Researcher: The target is a putative basic proline-rich protein from Microthrix: MAELNVLAARVDLRVGAAGSLKAKRAALRPLLDRLANRKELSVAEIDHQDSWQLACLGLAVVATTPGRCQELMDSAERMVWSRPEIEVLGFTTWWLETD

The starting binder is a nanobody: DVQLQASGGGSVQAGGSLRLSCVASQNIFGTHGSGWYRQVPGSQRERVALIGRSFIEYAGSVEGRFTISRDNAKNSIYLQMNNLKPEDSAVYYCRAVDGRSYWGQGTQVTVSS

Predicted complex (target, then binder):
């Protein structure tokens, strides 16, 4: 009866001063690369791919305990907030159930 | 809907201190990023201090002088501002983020040399 510990997030962002899709993607790339370097974290852009200013990231962490999932997600959130050219519009988390 | 109300601004001489308060209409400050921003007319709003669930960060220009804190029982965050300088003069705004972003009304801080 082992339980799967998965914590997911939706992160809504605005890339300031972007005047093109190319400029938006260039501003996002360092954040995405840093998040993707974490082996315990999965990241994808899940919406607004055609918007010059808006982006939506999906995050997921899997770990052996709920506390470790929360630590990993807190670390990811700190990375998201560390990018001054990116405005955080929303950050929502929830636990995934595996029935 | 969450309402944020900032207060505690005023005028002080350089080297003085002020404490800003921001109260929310419901619990919002304990889960994701919240903080204080400031804006001088004609400039973009800049982040001064950030408090997350398990981390705190400051702008380099205020580190060592400003302290952000949170009291979840009072649905509040605070900014203690010490050793104030004329360049700290601005309108200060509090902010909270969960599924979306909420902003408080500004409170003016004016530091005289």
């Amino acid at each position: 009866m082992a339980e799967l510990n998965v914590l997911a997030a939706r992160v809504d962002l605005r890339v300031g001063a972007a005047g093109s899709l190319k400029a938006k993607r260039a501003a996002l790339r360092p954040l995405l690369d840093r998040l993707a370097n974490r082996k315990e974290l999965s990241v994808a852009e899940i919406d607004h791919q055609d918007s010059w200013q808006l982006a939506c990231l999906g995050l997921a962490v899997v770990a052996t305990t709920p506390g470790r999932c929360q630590e990993l997600m807190d670390s990811a959130e700190r990375m998201v907030w560390s990018r001054p050219e990116i405005e955080v519009l929303g950050f929502t988390t929830w636990w995934l159930e595996t029935d | 809907d969450v309402q944020l109300q900032a207060s505690g601004g005023g005028s002080v001489q350089a080297g003085g201190s002020l404490r800003l308060s921001c109260v929310a209409s419901q619990n919002i400050f304990g889960t994701h990023g919240s903080g204080w921003y400031r804006q001088v007319p004609g400039s973009q709003r800049e982040r001064v201090a950030l408090i997350g669930r398990s981390f705190i960060e400051y702008a380099g220009s205020v580190e060592g002088r400003f302290t952000i804190s949170r009291d979840n029982a009072k649905n509040s965050i605070y900014l203690q501002m010490n050793n104030l300088k004329p360049e700290d003069s601005a309108v200060y705004y509090c902010r909270a983020v969960d599924g979306r972003s909420y902003w408080g009304q500004g409170t003016q801080v004016t530091v005289s040399s």

How does it sit?

Modeller: Every structure and binding effect here is computed, not measured. Numbering is sequential along each chain, not by an antibody scheme.

On a target helix, the binder's CDR2 residues Arg53 and Ser54 engage Asp74, Phe55 lies against Glu77 and Arg78, and Glu57 forms a salt bridge with Arg78. Binder Arg47, Leu50 and Val97 surround the target's Trp81, while CDR1 residues His32 and Gly33 hydrogen-bond to its Glu77. CDR3 follows a target strand, with binder Arg95, Asp98 and Ser101 bonding to the backbone of Val88, Phe91 and Leu89, respectively.

Researcher: Is G33A/L50I harmful or helpful to the complex?

Modeller: Helpful, as predicted, so it becomes the incumbent, the design that further edits build on. Gly33's backbone bond to target Glu77 gives way to an Ala33 contact with Trp81, which Ile50 touches as leucine did. Binder Phe55 also reaches Trp81, and Arg47 gains a bond to the target's Ile86 backbone, though His32 loses its hydrogen bonds. Better enclosure of the tryptophan may outweigh those losses.

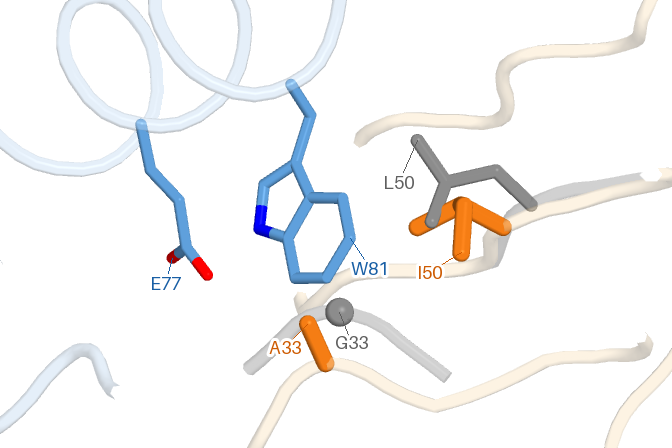
G33A/L50I beside Glu77 and Trp81, with old side chains gray, new ones orange and target residues blue. Dashes in these pictures mark polar contacts in a single prediction; the text follows the consensus of the predictions, so the two can differ.

Researcher: Does S54P/S101I give the target a stronger partner than the incumbent?

Modeller: No, a far weaker one is predicted. Ser54 hydrogen-bonds to target Asp74 and Ser101 grazes Leu89, but the variant has no reliable placement. Proline removes a hydroxyl and restricts the backbone, which might matter, although either edit could be responsible.

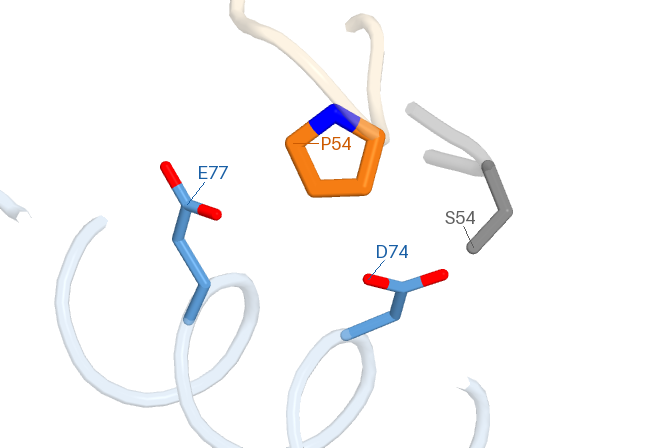
S54P beside target Asp74 and Glu77.

Researcher: Is binding better after F55Y, or not?

Modeller: It's predicted to be worse. Tyrosine keeps phenylalanine's contacts with target Glu77, Arg78 and Trp81 and adds a hydrogen bond to Glu77. The contacts don't explain the decline; perhaps the bond fails to repay the cost of taking the hydroxyl out of water.

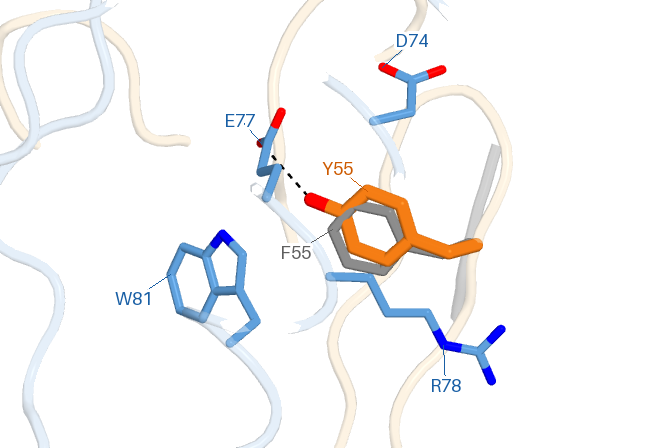
F55Y with target Asp74, Glu77, Arg78 and Trp81.

Researcher: Does F55L/R95S harm or help the complex?

Modeller: It's very harmful in the prediction, and no dependable arrangement emerges. The edits remove both the ring lying on the target helix and the arginine bonding to the target's Val88 backbone. Their effects can't be separated.

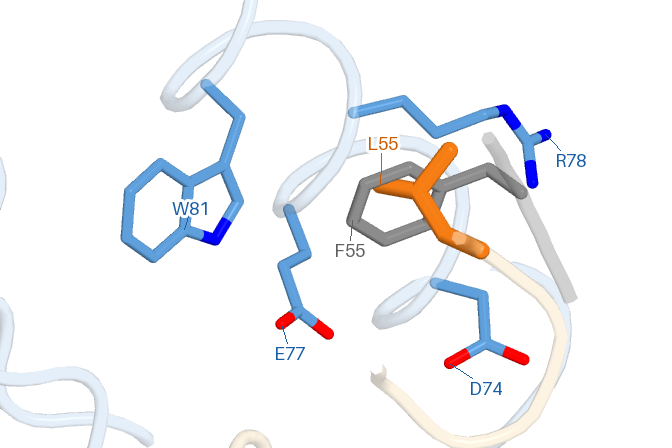
F55L with target Asp74, Glu77, Arg78 and Trp81.

Researcher: Does D98K make a stronger partner?

Modeller: No, a much weaker one, as modelled. Lys98 keeps the backbone bond that Asp98 makes with target Phe91, so the contacts offer no explanation. Reversing the charge may be unfavorable in this loop.

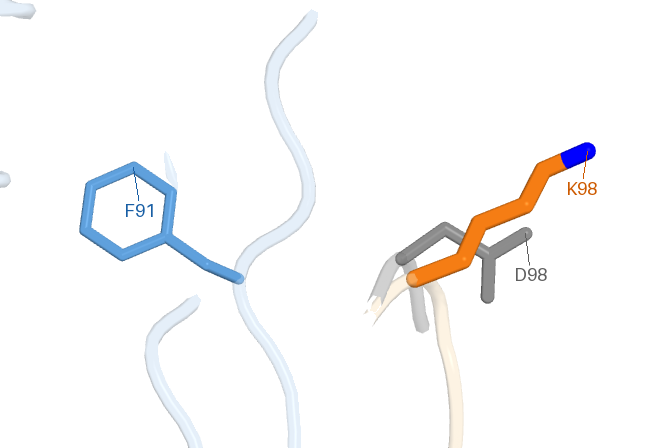
D98K beside target Phe91.

Researcher: Is binding better after A33L/R95I?

Modeller: No, it's computed to be far worse. In the incumbent, Ala33 touches target Trp81 and Arg95 bonds to Val88; the variant can't be placed with confidence. Leucine may crowd the tryptophan, and isoleucine's side chain cannot donate a hydrogen bond.

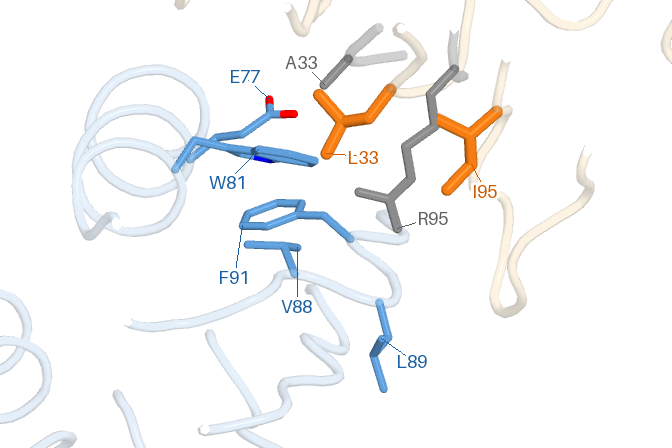
A33L/R95I with target Glu77, Trp81, Val88, Leu89 and Phe91.

Researcher: Is E57Y harmful or helpful?

Modeller: Helpful, by prediction, and it joins G33A/L50I in the incumbent. Tyrosine gives up the salt bridge to target Arg78 but still meets Ser82, while binder Arg47 gains a bond to the target's Arg83 backbone. The salt bridge appears dispensable, and an uncharged side chain may suit this spot.

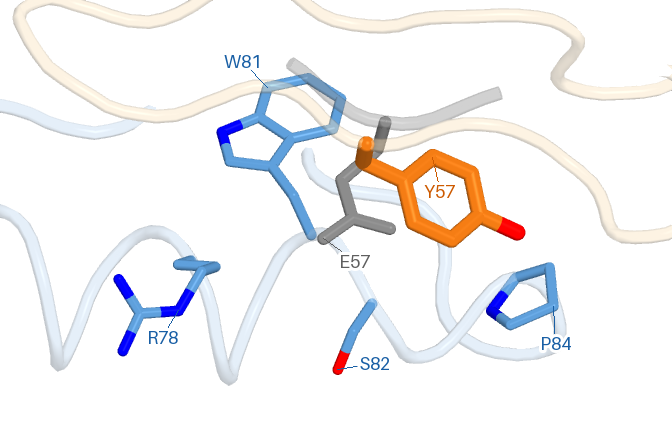
E57Y with target Arg78, Trp81, Ser82 and Pro84.

Researcher: Does T31S/D98T give the target a stronger partner?

Modeller: No, a roughly equivalent one is expected, so the incumbent stays. Neither residue at binder position 31 touches the target steadily, and Thr98 preserves the backbone bond to target Phe91. That bond evidently doesn't require aspartate's side chain.

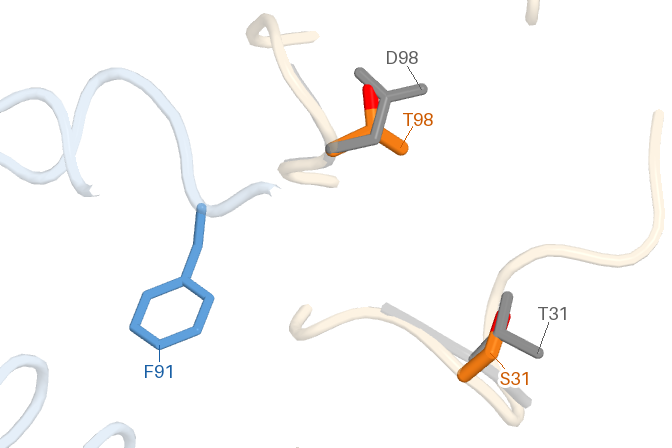
T31S/D98T with target Phe91.

Researcher: Is binding better after R53K/R95L, or not?

Modeller: It's worse, as modelled. Arg53 rests against target Gln70 and Asp74, and Arg95 bonds to Val88; neither replacement holds a steady contact. CDR3 also exchanges its Asp98 bond to target Phe91 for a Gly99 bond to Leu89. Lysine keeps the charge, so arginine's reach and shape may matter at 53, though the edits aren't separated.

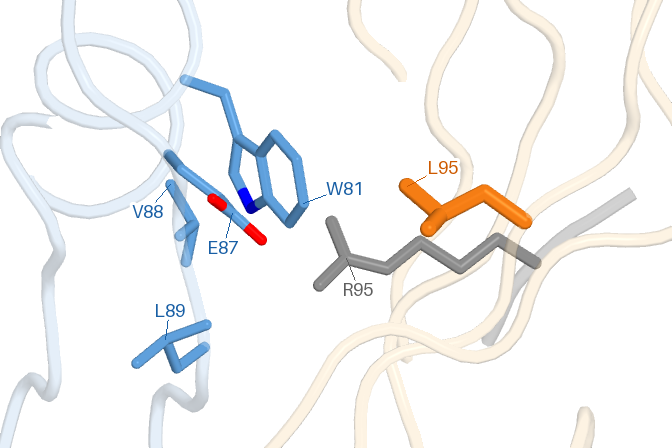
R95L with target Trp81, Glu87, Val88 and Leu89.

Researcher: Is I50L/Y57E harmful or helpful to the complex?

Modeller: Very harmful, the prediction says. Both edits restore starting residues. Leu50 still touches target Trp81, and Glu57 recovers the Arg78 salt bridge in place of the Ser82 contact. However, binder Arg47 stops leaning on Trp81 and loses its bonds to the target's Arg83 and Ile86 backbone. The cost may therefore come through an unedited neighbor.

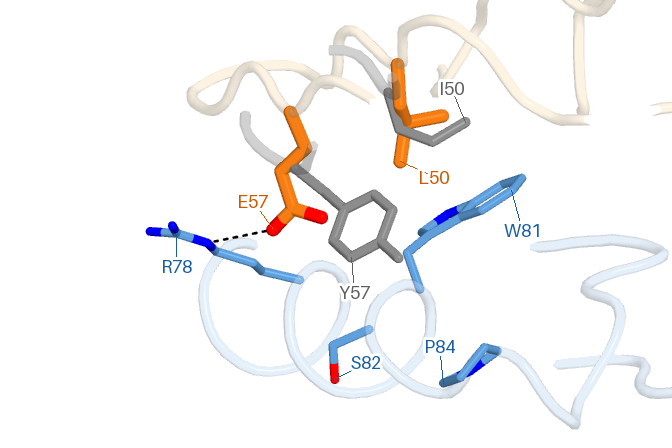
I50L/Y57E with target Arg78, Trp81, Ser82 and Pro84.

Researcher: Does R53Y/Y57I make a stronger partner than the incumbent?

Modeller: No, a weaker one is predicted. Tyr53 retains contact with target Gln70 and Asp74, and Ile57 extends from Ser82 to Arg78 and Trp81. But binder Arg47 loses its bond to target Arg83, and Asp98 its bond to Phe91, which may outweigh the added packing.

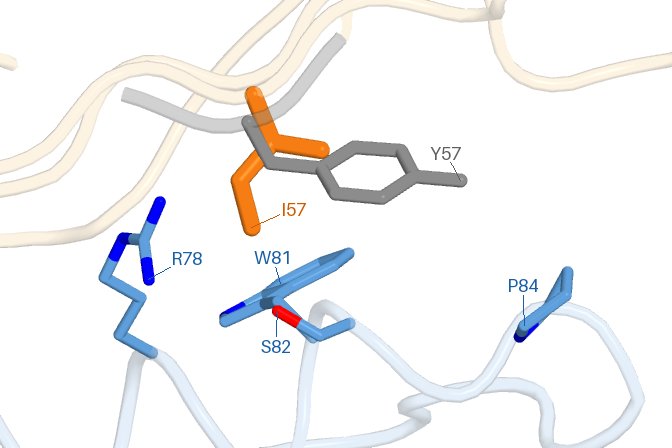
Y57I with target Arg78, Trp81, Ser82 and Pro84.

Researcher: Is binding better after D98S/G99Q?

Modeller: Not better; predicted binding is about unchanged, and neither edit is kept. Ser98 maintains the backbone bond to target Phe91. Gln99 settles against target Thr92, whereas glycine only brushes Leu89, Gly90 and Thr92. That firmer contact brings no apparent net benefit.

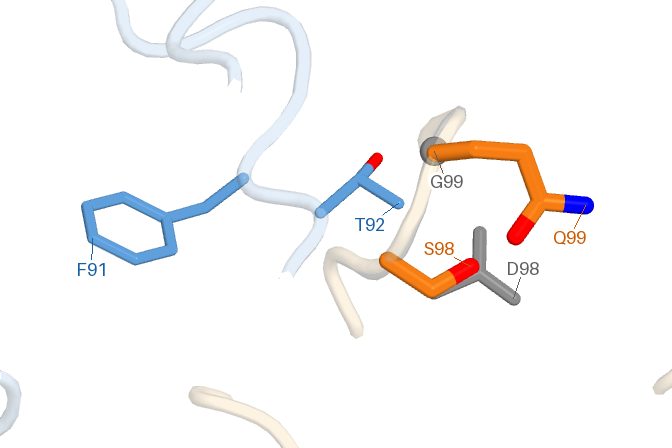
D98S/G99Q beside target Phe91 and Thr92.

Researcher: Does R53N/D98I harm or help?

Modeller: It's modelled as very harmful. Asn53 hydrogen-bonds to target Asp74 but lacks arginine's packing against Gln70 and Asp74, and Ile98 loses the Phe91 backbone bond. The binder may be loosening on helix and strand together.

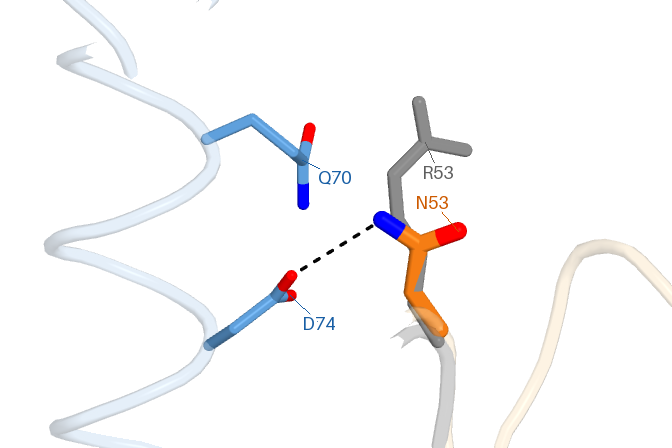
R53N beside target Gln70 and Asp74.

Researcher: Does R53P/G99D give the target a stronger partner?

Modeller: No, a weaker one, as computed. Pro53 loses target Gln70 and scarcely reaches Asp74, while Asp99 skims the strand as glycine does. The contacts point toward position 53, but an effect of the new charge at 99 remains possible.

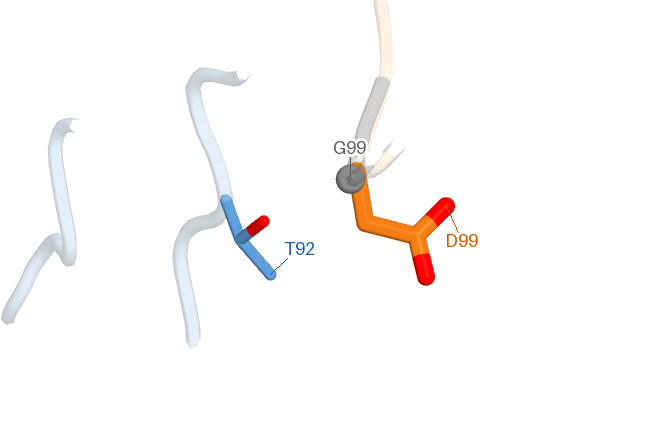
G99D beside target Thr92.

Researcher: Is binding better after F55Y/R100Y, or not?

Modeller: It's predicted to be far worse. Tyr55 again adds a bond to target Glu77 and now also touches Asp74, which binder Arg53 no longer lies against. Tyr100 loses arginine's faint contact with target Leu89. The hydroxyl at 55 may disturb Arg53, though the edit at 100 could contribute.

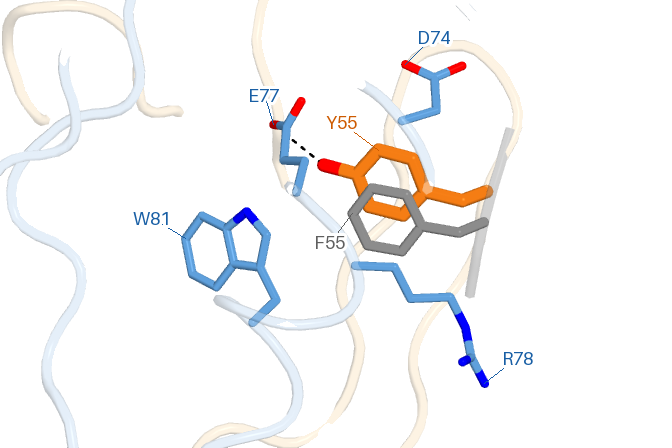
F55Y with target Asp74, Glu77, Arg78 and Trp81.

Researcher: Is G99R/R100K harmful or helpful?

Modeller: Neither; it's roughly neutral in the prediction, so the incumbent stands. Before and after, position 99 only grazes target Leu89, Gly90 and Thr92, and position 100 grazes Leu89. Such peripheral sites probably have room for these flexible side chains.

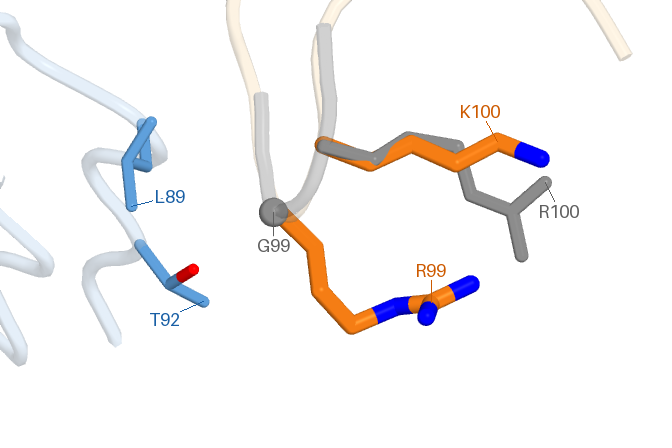
G99R/R100K beside target Leu89 and Thr92.

Researcher: Does F55E/D98Y make a stronger partner?

Modeller: No, a far weaker one is expected, with no trustworthy pose. Glutamate replaces the ring covering target Glu77, Arg78 and Trp81, and might be repelled by Asp74 and Glu77. Tyr98 could also upset the backbone pairing with target Phe91.

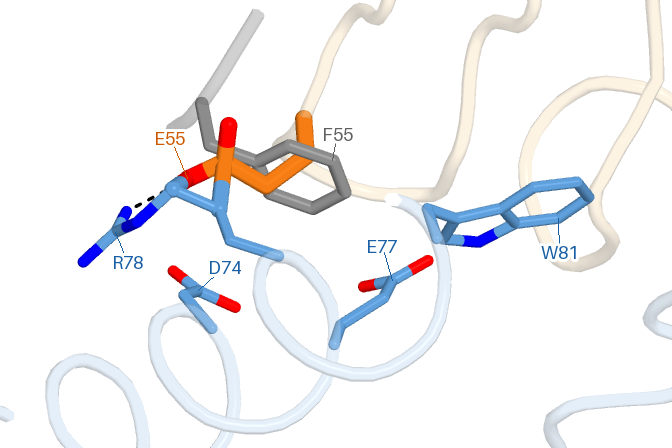
F55E with target Asp74, Glu77, Arg78 and Trp81.

Researcher: Is binding better after Y57L/G99S?

Modeller: Better, yes, as predicted, and both edits enter the incumbent. Where tyrosine meets only target Ser82, Leu57 also reaches Arg78 and Trp81, although binder Arg47 loses its Arg83 bond. Ser99 remains as marginal as glycine. Leucine's nonpolar fit is a plausible cause, but it isn't isolated, and Ile57 makes similar contacts in a variant that fares worse.

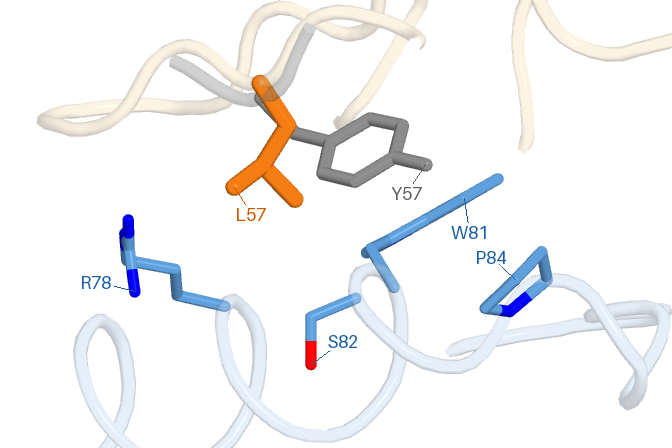
Y57L with target Arg78, Trp81, Ser82 and Pro84.

Researcher: Is D98R/S99G harmful or helpful to the complex?

Modeller: Harmful, as modelled. Arg98 keeps the backbone bond to target Phe91, and position 99 still just brushes the strand, so the contacts don't account for it. Together with D98K, this suggests that positive charge is unwelcome at 98, though losing Ser99 may also count.

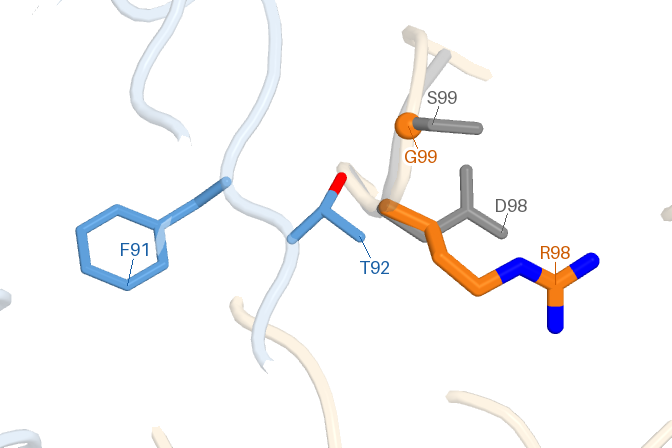
D98R/S99G beside target Phe91 and Thr92.

Researcher: Which design is best overall?

Modeller: The one carrying G33A/L50I/E57L/G99S, which is predicted to bind far better than the start and has a confidently modelled interface. Its sequence is: DVQLQASGGGSVQAGGSLRLSCVASQNIFGTHASGWYRQVPGSQRERVAIIGRSFILYAGSVEGRFTISRDNAKNSIYLQMNNLKPEDSAVYYCRAVDSRSYWGQGTQVTVSS

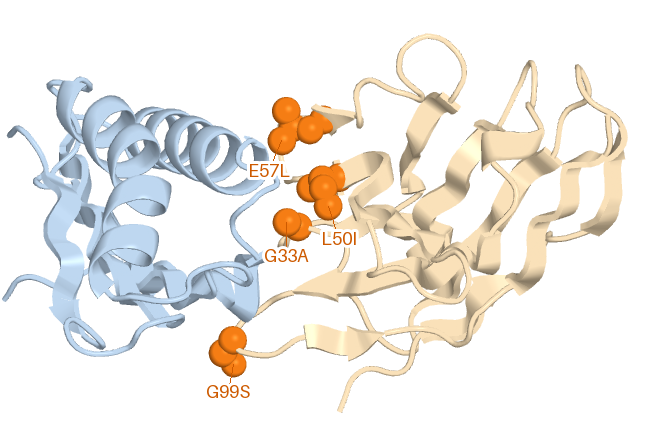
The whole final complex, with the target pale blue, the binder pale orange and side chains that differ from the start as orange spheres.

Researcher: What does this target want from a binder?

Modeller: The predictions favor a snug, largely nonpolar surround for the target's Trp81. The binder supplies small Ala33, aliphatic Ile50, Leu57 and Val97, and the plain aromatic ring of Phe55. Framework Arg47 adds packing and bonds to the target backbone.

Around that core, they favor keeping binder Arg53 and Ser54 at the target's acidic Asp74, Arg95 as a donor to its Val88 backbone, and position 98 paired with its Phe91 backbone. Aspartate, serine or threonine appears acceptable at 98, while binder positions 31, 99 and 100 tolerate some change.

They disfavor tyrosine at 55 and positive charge at 98. Every variant replacing Arg53, Ser54 or Arg95, enlarging Ala33 or removing the ring at 55 also fares worse, though always alongside a second edit. An added hydrogen bond or salt bridge doesn't guarantee better predicted binding, so check what the neighboring residues lose.